A nanobody against a putative actinomycete methyltransferase

The target was a putative S-adenosylmethionine-dependent methyltransferase from Actinomycetes, possibly a single domain of it: MYDVIKQAYAKRAPEYVEALGSIQDMSPQDIVLISEWGRMVSGPVLDAGSGPGHWTDLLRTLDCEVVGLDMVSEFIGIAQNRFPSTNFVLGELSEIPFKSSSLGGILAWYSLIHLRPDDWALVLSEFSRTLKPDGSLLLGAFLGEQGAPFEHAITTAYYWSEIELLKQLESAGFKAISVHSRHTDGIRPHLDVLAQRC

The starting binder was a nanobody of 119 residues: QVQLVESGGGLVQPGGSLRLSCAASGRLSIFDKINWVRQPPGKGLEWVSGIDGDGDGATYADSVEGRFTIIRDNDKKMVYLQMTSLKTEDTAVYYCARTVGDSDNFFYEGQGTQVTVSS

A model of the two together, with the target as the first chain:
């Protein structure tokens, strides 16, 4: 499952970081959302699938106790060099190296998009396990026909419908607090969910 | 950061054709999507067309589909907009804009190129 994704990102990691690794290149609406979320979360924060590290470092600059987690060793090395004051660890989301009920928040910003929808249950179960009761999850994904594949620049990714994503989160022990979508001409639609562990 | 420079605008009659060019001044990656957007007189910006890094993923606004074709030449670092069956409502300043991945943050660095469709 992860080996194909890992190899695809490893192959392009420097190019990906150059193109997509800077906050100023990100959507202004996403910067505001993640920043406001970071200011409201209490306790330790995990950036799940931290990639180039720019979101992890943003959260650190907002005084979050944050660590970035990524399965791609090339990203970890690059992120550590780019952001020496920010903590990054190598690991997989299916076996998150934190104790149960230890995290105040998890950011999963487009980090699950290459997993087939049926494979999300294991990762969401790990999110639920590691979050404290009432802990916060902020998740971003592509909005579209449920489970429809598309050719992402790295490797195959999948759309989610709002309804099915909310069902999957509920099944994993989360309550949705807010749901937002964005439609911009020429851009794949965006979906984000703010959820709370029950 | 990649800079984009537009050219090829002009005055044409309705029903005419025109080809716009977008020259990249620096490195383009497969993560860079290049878009044409336009600003009609006294109006806001309107997305026209976009093309992905390998050139296979061309998309069009409904108002231009079937009349305009976007083309990407990676060897020459050029993106073109071939416009046919031009209408007076196509009159605008046309900009070439970069988006990175699926971010909805459009980067505009050029001065644009004027297209005027008038009898």
């Amino acid at each position: 499952m992860y080996d194909v994704i890992k190899q695809a990102y490893a192959k392009r990691a420097p190019e990906y970081v150059e193109a997509l690794g800077s906050i100023q290149d990100m959507s202004p609406q996403d910067i505001v959302l993640i920043s406001e979320w970071g200011r409201m979360v209490s306790g330790p924060v995990l950036d799940a699938g931290s990639g180039p590290g720019h979101w992890t470092d943003l959260l650190r600059t907002l005084d979050c106790e944050v660590v970035g987690l990524d399965m791609v060793s090339e990203f970890i090395g690059i992120a550590q060099n780019r952001f020496p004051s920010t903590n990054f660890v190598l690991g997989e989301l299916s076996e998150i190296p934190f104790k149960s009920s230890s995290l105040g928040g998890i950011l999963a910003w487009y980090s699950l998009i290459h997993l087939r929808p049926d494979d999300w249950a294991l990762v969401l179960s790990e999110f639920s396990r590691t979050l404290k009761p009432d802990g916060s999850l902020l998740l971003g994904a592509f909005l579209g026909e449920q489970g429809a594949p598309f050719e992402h620049a790295i490797t195959t990714a999948y759309y989610w419908s709002e309804i099915e994503l909310l069902k999957q989160l509920e099944s994993a022990g989360f309550k949705a607090i807010s749901v937002h979508s964005r439609h911009t001409d020429g851009i794949r639609p965006h979906l984000d969910v703010l959820a709370q562990r029950c | 950061q990649v800079q984009l420079v537009e050219s090829g605008g002009g005055l044409v009659q309705p029903g005419g054709s025109l080809r716009l060019s977008c020259a990249a001044s620096g490195r383009l990656s497969i993560f860079d999507k290049i878009n044409w957007v336009r600003q009609p007189p006294g109006k806001g910006l309107e997305w026209v067309s976009g093309i992905d890094g390998d050139g296979d993923g061309a998309t069009y606004a409904d108002s231009v589909e079937g009349r305009f074709t976007i083309i990407r030449d990676n060897d020459k670092k050029m993106v073109y907009l071939q416009m046919t069956s031009l209408k007076t409502e196509d009159t605008a300043v046309y900009y070439c804009a970069r988006t990175v991945g699926d971010s909805d943050n459009f980067f505009y660095e050029g001065q644009g190129t004027q297209v005027t469709v008038s009898s």

Both chains are numbered sequentially, without an antibody numbering scheme. All structures and outcomes here were computed rather than measured, and real binding may differ.

The site combined helices, loops and strands. Binder Phe31 lay against a patch formed by target Arg12, Glu15, Tyr16, Ala19, Leu20, Ala153 and Ile154. The binder's third hypervariable loop, around residues 99 to 107, reached the target's Gln24 to Pro28 segment, as well as Phe142, Arg182, Ile187 and Arg188. This nanobody served as the first working design.

The first candidate combined the binder substitutions Val100Met and Asp104Gln. Val100 had rested on target Ala19 and Leu20, while Asp104 formed a salt bridge with target Arg182 and hydrogen bonds to Ser27 and Thr184. Predicted affinity decreased, and the pair was dropped. No reliable binding arrangement emerged, leaving the role of each substitution unclear.

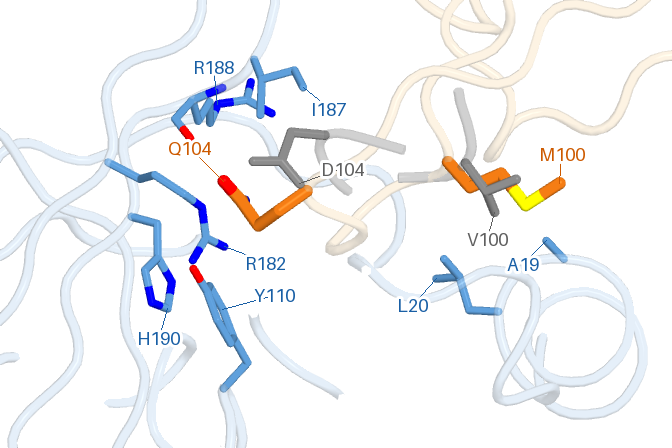
Val100Met and Asp104Gln near target Ala19, Leu20 and Arg182, with old side chains gray, new ones orange and target residues blue. The close-ups each come from a single predicted structure, whose polar contacts are dashed; the text follows the consensus of the predictions, so the two can differ.

Gly101Val and Asn105His came next. Gly101 had only grazed target Leu20, and Asn105 had hydrogen-bonded to the backbone of target Gln24 and Met26. Predicted binding was stronger, and this became the working design. Val101 packed against target Leu20 and His152, and His105 against Ser27 and Pro28. Binder Arg27 and Arg98 gained salt bridges to target Glu15 and Asp25, while binder Asp102 lost its bridge to target Arg188. Added packing may have helped, but neither substitution could be credited separately.

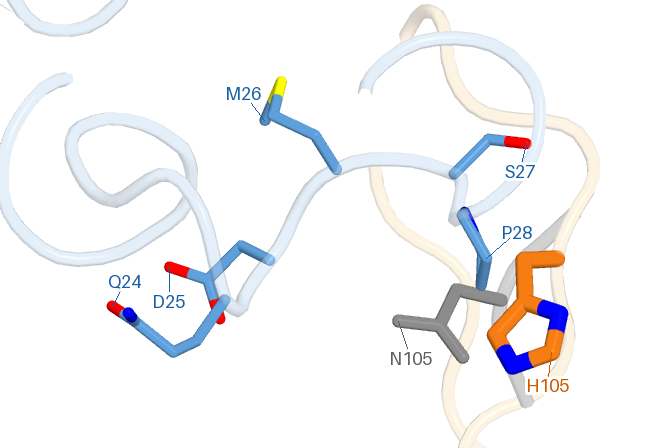
Asn105His beside the target segment from Gln24 to Pro28.

Asp102Phe and Asp104Tyr exchanged two acids for aromatic rings. Asp102 had contacted target Tyr110 and Phe142 and hydrogen-bonded to His152, while Asp104 still paired with target Arg182. The change was predicted to be very harmful and was rejected. The binder could not be placed with confidence, perhaps because the rings needed too much room.

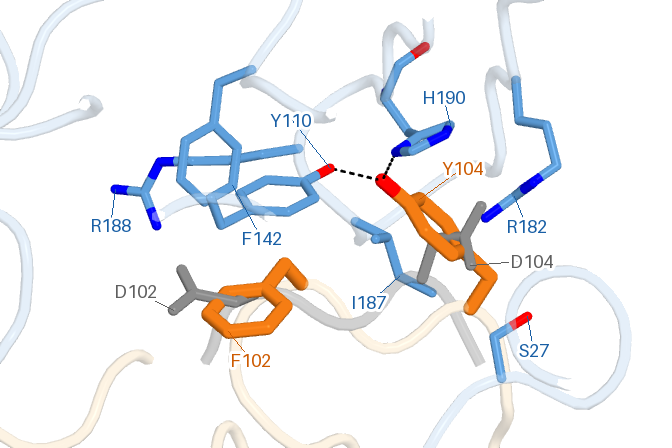
Asp102Phe and Asp104Tyr among target Tyr110, Phe142 and Arg182.

Phe106Pro replaced a ring that lay on target Thr184 and Ile187. Predicted affinity decreased sharply, so phenylalanine stayed. No dependable complex was modelled. In this version of the loop, lost packing or proline's restricted backbone may have been responsible.

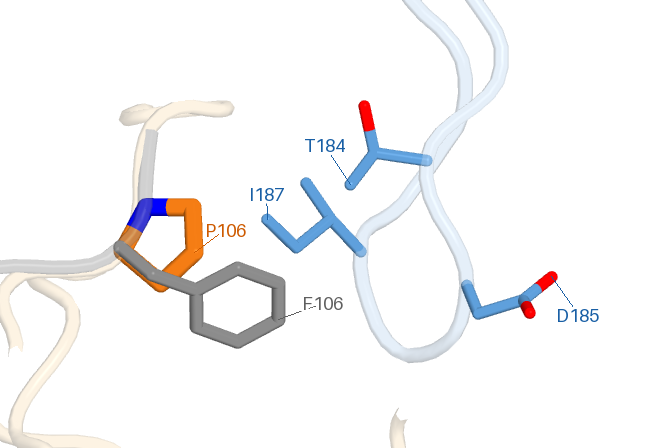
Phe106Pro beside target Thr184, Asp185 and Ile187.

Another candidate paired Asp102Tyr, at the contact with target Tyr110, Phe142 and His152, with Phe106Leu, at the contact with target Thr184 and Ile187. Predicted binding was much weaker, and neither was kept. The binder's position became uncertain, so crowding at 102 could not be distinguished from reduced packing at 106.

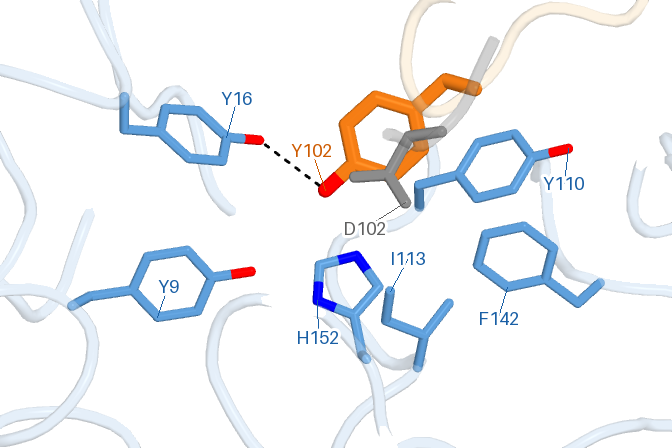
Asp102Tyr among target Tyr16, Tyr110, Phe142 and His152.

Phe31Tyr added a hydroxyl to the ring in the target's Tyr16, Leu20 and Ile154 patch, and His105Trp enlarged the ring on target Ser27 and Pro28. Together they were predicted to be strongly harmful and were discarded. The model found no convincing placement, possibly because one or both sites lacked space for extra atoms.

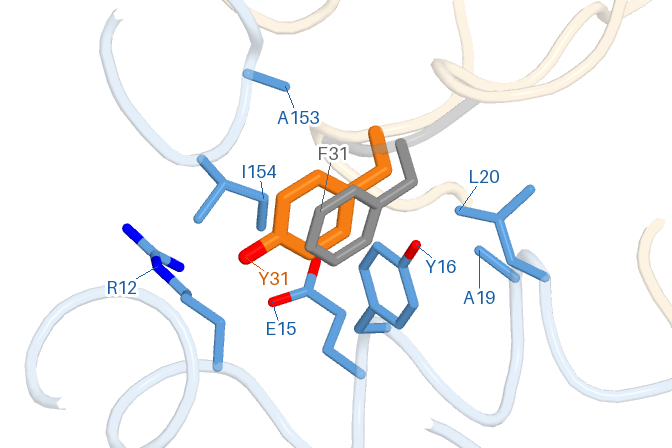
Phe31Tyr against target Tyr16, Leu20, Ala153 and Ile154.

Ser29His was tried with Asp102Thr. The serine had hydrogen-bonded to target Glu15, and the aspartate to target His152. Predicted affinity decreased, leaving the working design unchanged. His29 touched target Glu15 and Ala19 and hydrogen-bonded to Glu18, but Thr102 retained only target Tyr110, and binder Arg27 lost its salt bridge. These losses probably outweighed the new contacts.

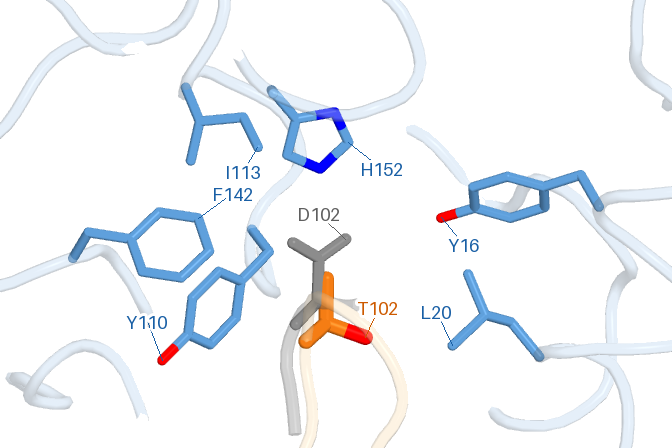
Asp102Thr near target Tyr110, Phe142 and His152.

Phe106Thr and Phe107His made adjacent positions more polar. The first phenylalanine had covered target Thr184 and Ile187, and the second target Asp25. Much weaker predicted binding ruled the pair out. Loss of hydrophobic surface was a plausible cause, although there was no trustworthy structure to check.

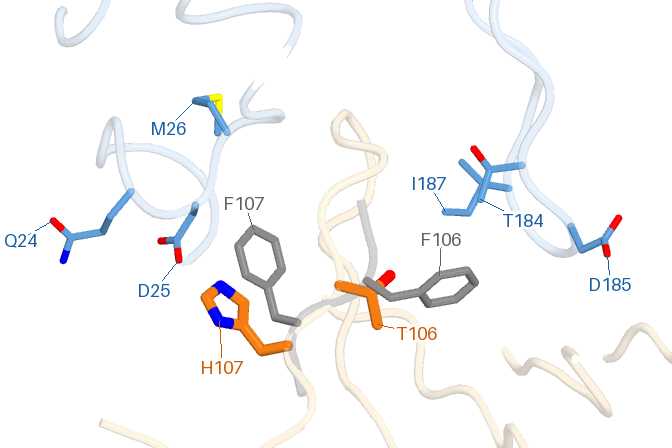
Phe106Thr and Phe107His near target Asp25, Thr184 and Ile187.

Asp102Asn turned the acid beside target Tyr110, Phe142 and His152 into an amide. It was predicted to be helpful and entered the working design. Asn102 kept the Tyr110 contact and the His152 hydrogen bond, though it no longer packed against Phe142. The site apparently preferred a neutral group that preserved aspartate's shape and ability to hydrogen-bond.

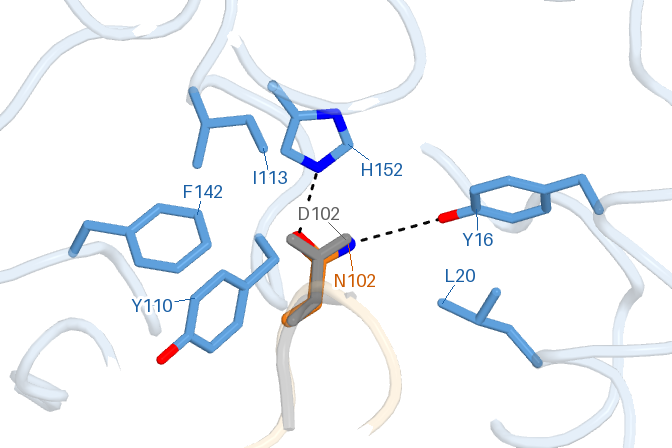
Asp102Asn among target Tyr16, Tyr110, Phe142 and His152.

Ser29His was then combined with Asn102Trp. Ser29 had touched target Glu15, while Asn102 engaged target Tyr110 and His152. Predicted affinity decreased greatly, and both were set aside. No clear binding mode remained. Every candidate with an aromatic residue at 102 had fared badly, suggesting a size limit, although each carried a second substitution.

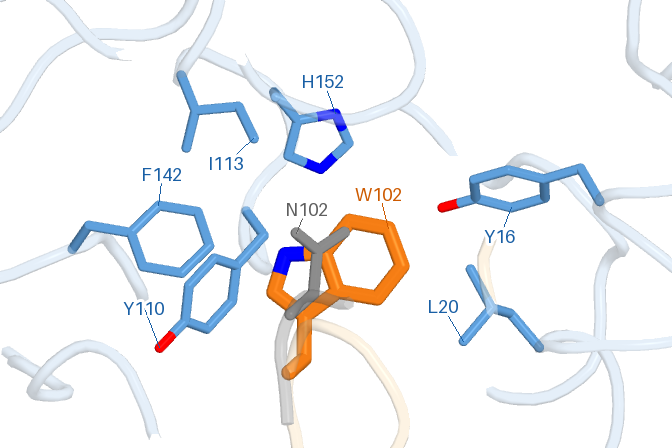
Asn102Trp near target Tyr110, Ile113 and His152.

In the candidate with Ser103Lys and Phe106Val, the replaced serine had only brushed target Asp25, Ser27 and Ile187, while the phenylalanine had lain on Thr184 and Ile187. Predicted binding was far weaker, and the working design stood. The complex was too uncertain to show whether the long, charged lysine or the smaller valine was at fault.

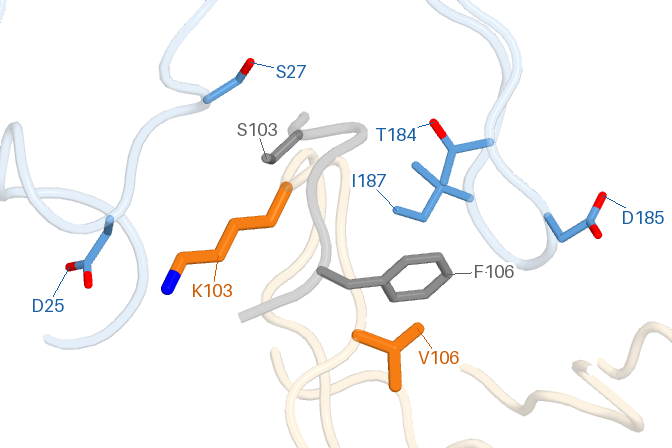
Ser103Lys and Phe106Val near target Asp25, Ser27, Thr184 and Ile187.

Val100Asn was paired with Phe106Pro. Val100 had touched target Leu20, and Phe106 target Thr184 and Ile187. Predicted affinity increased, and both were carried forward. Asn100 stayed against target Leu20 and added a hydrogen bond to the Asp25 backbone, while Pro106 kept the Ile187 contact. Binder Asp104 lost its contacts with target Ser27 and Ile187. Since proline alone had been predicted to be very harmful, its effect seemed to depend on the surrounding loop, which now held both Asn100 and Asn102.

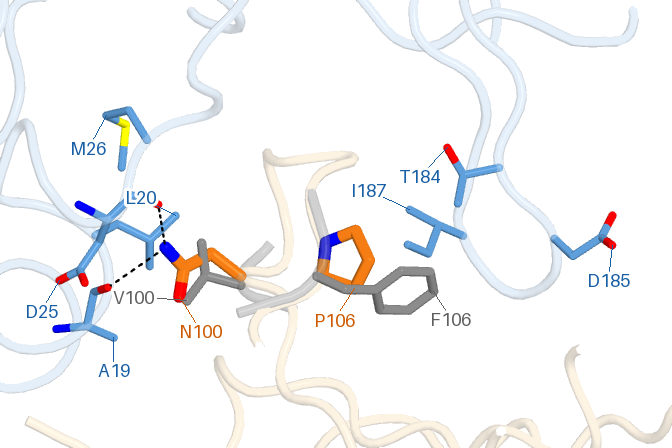
Val100Asn and Phe106Pro with target Leu20, Asp25 and Ile187.

Phe31Ser and Phe107Lys removed one ring from the target patch around Tyr16 and Ile154 and another from target Asp25. The pair was predicted to be severely harmful and was not retained. The binder had no well-defined placement. Emptying the broad Phe31 site was a likely cause, though the lysine may have contributed.

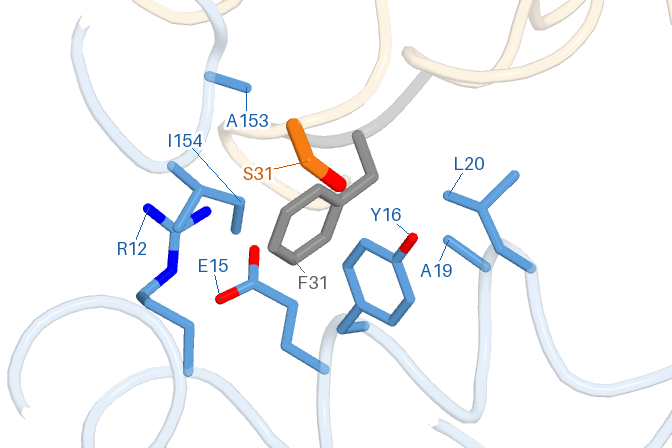
Phe31Ser against target Tyr16, Ala19, Leu20 and Ile154.

Asn100Met and His105Trp altered the amide bonded to the target's Asp25 backbone and the ring on target Ser27 and Pro28. A large decrease in predicted affinity excluded both. The model gave no reliable geometry, but methionine's side chain could not have donated the same hydrogen bond, and tryptophan may have been too large.

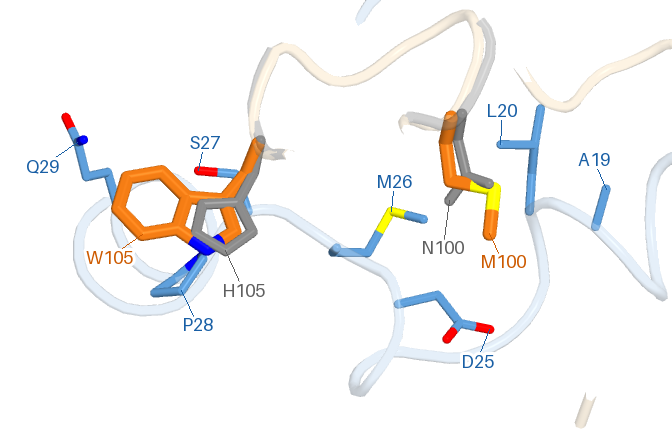
Asn100Met and His105Trp near target Leu20, Asp25, Ser27 and Pro28.

Asp32Tyr changed a residue that had no consistent contact with the target. Predicted binding was stronger, and the tyrosine was adopted. It settled on target Ala19, and binder Arg27 gained a salt bridge to target Glu18. The ring probably extended the packing beside binder Phe31, and removing a negative charge near an acidic helix may also have helped.

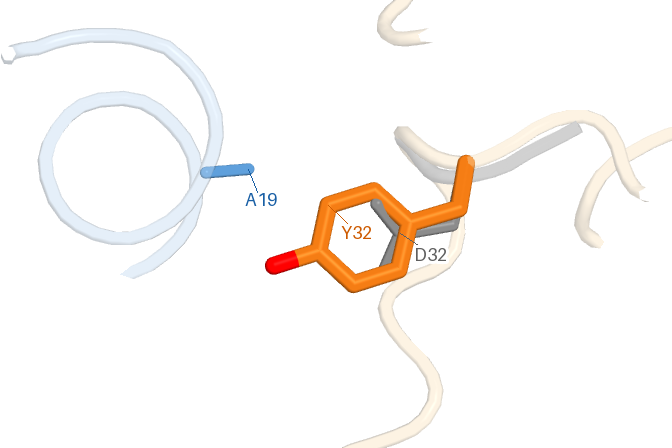
Asp32Tyr beside target Ala19.

His105Val put a short, branched side chain where histidine had spanned target Ser27 and Pro28. This was predicted to be very harmful, so histidine remained. Valine reached only Ser27, and binder Asn35, Pro106 and Phe107 lost their respective contacts with target Gly186, Ile187 and Asp25. The spread of these losses suggested that histidine helped seat the whole loop.

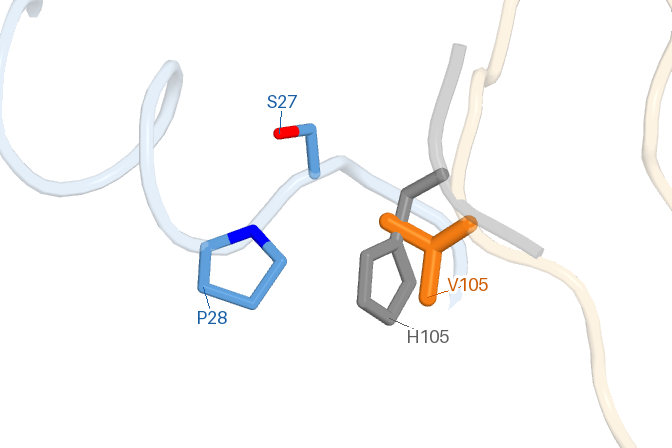
His105Val beside target Ser27 and Pro28.

Ile30Met lengthened a residue that leaned on target Arg12 and made a backbone hydrogen bond to Glu15. Predicted affinity decreased, and isoleucine was kept. Methionine preserved both interactions and added packing against target Glu15 and Ala153, so the contacts did not explain the result.

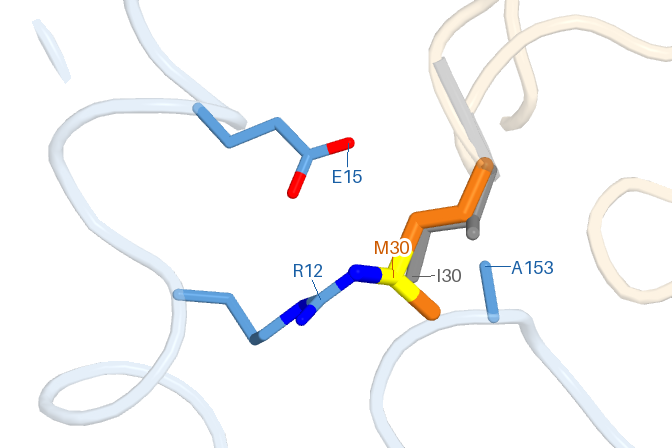
Ile30Met near target Arg12, Glu15 and Ala153.

Lys33Asp was combined with Asp104Pro. Lys33 had hydrogen-bonded to the backbone of target Gly186, while Asp104 paired with target Arg182 but also lay near the like-charged target Asp30. Predicted binding was stronger, and both joined the working design. Asp33 made no steady contact, and binder Asp52 lost a salt bridge to target Arg188. Pro104, however, packed against target Tyr110, Phe142, Ile187 and Arg188 and made a backbone hydrogen bond to Arg182, while binder Ser103 gained a hydrogen bond to target Asp30. New packing and relief of repulsion plausibly outweighed the lost salt bridges, though neither substitution was tested alone.

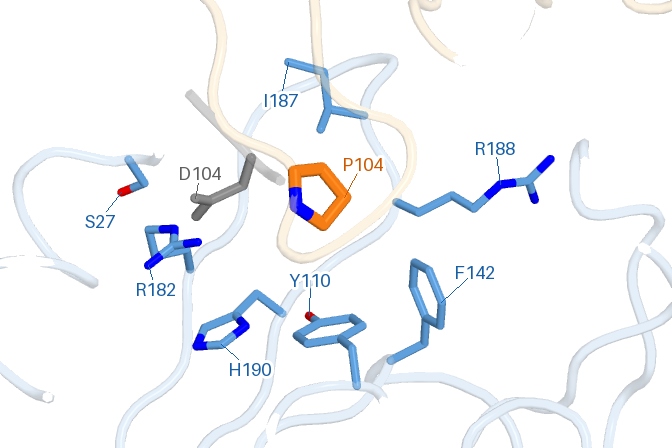
Asp104Pro among target Tyr110, Phe142, Arg182, Ile187 and Arg188.

The best design overall carried Asp32Tyr, Lys33Asp, Val100Asn, Gly101Val, Asp102Asn, Asp104Pro, Asn105His and Phe106Pro. Its interface was modelled with confidence, and its predicted binding was far stronger than that of the starting nanobody.

Its sequence was: QVQLVESGGGLVQPGGSLRLSCAASGRLSIFYDINWVRQPPGKGLEWVSGIDGDGDGATYADSVEGRFTIIRDNDKKMVYLQMTSLKTEDTAVYYCARTNVNSPHPFYEGQGTQVTVSS

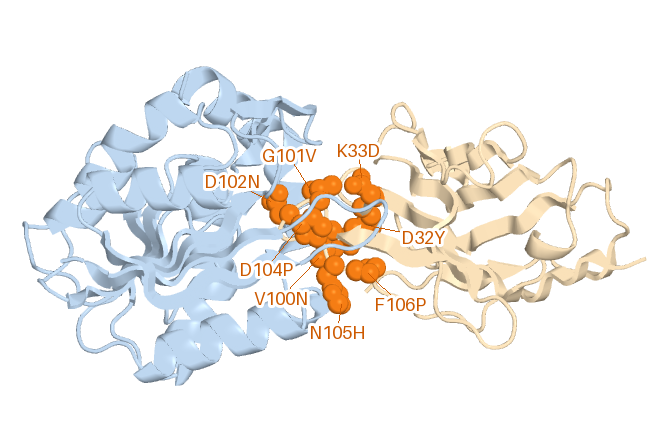
The final complex, with the target pale blue, the binder pale orange and side chains that differ from the start as orange spheres.

The predictions favored a binder that gripped this target in two places. At the target helix running through Arg12 to Leu20, they favored aromatic packing from binder Phe31 and Tyr32, with isoleucine at 30 and Arg27 facing the target's glutamates. Across the rest of the site, they favored a compact, largely neutral binder loop: asparagines at 100 and 102 and serine at 103 for hydrogen bonds, proline at 104 against target Tyr110 and Phe142, and histidine at 105 on target Ser27 and Pro28. Binder position 106 needed to rest on target Ile187, and proline served there only once both asparagines were present.

The predictions argued against valine at binder position 105. On the less direct evidence of paired substitutions, they also argued against replacing Phe31 or Phe107, or introducing methionine at 100, aromatic rings at 102 or 104, lysine at 103 or tryptophan at 105.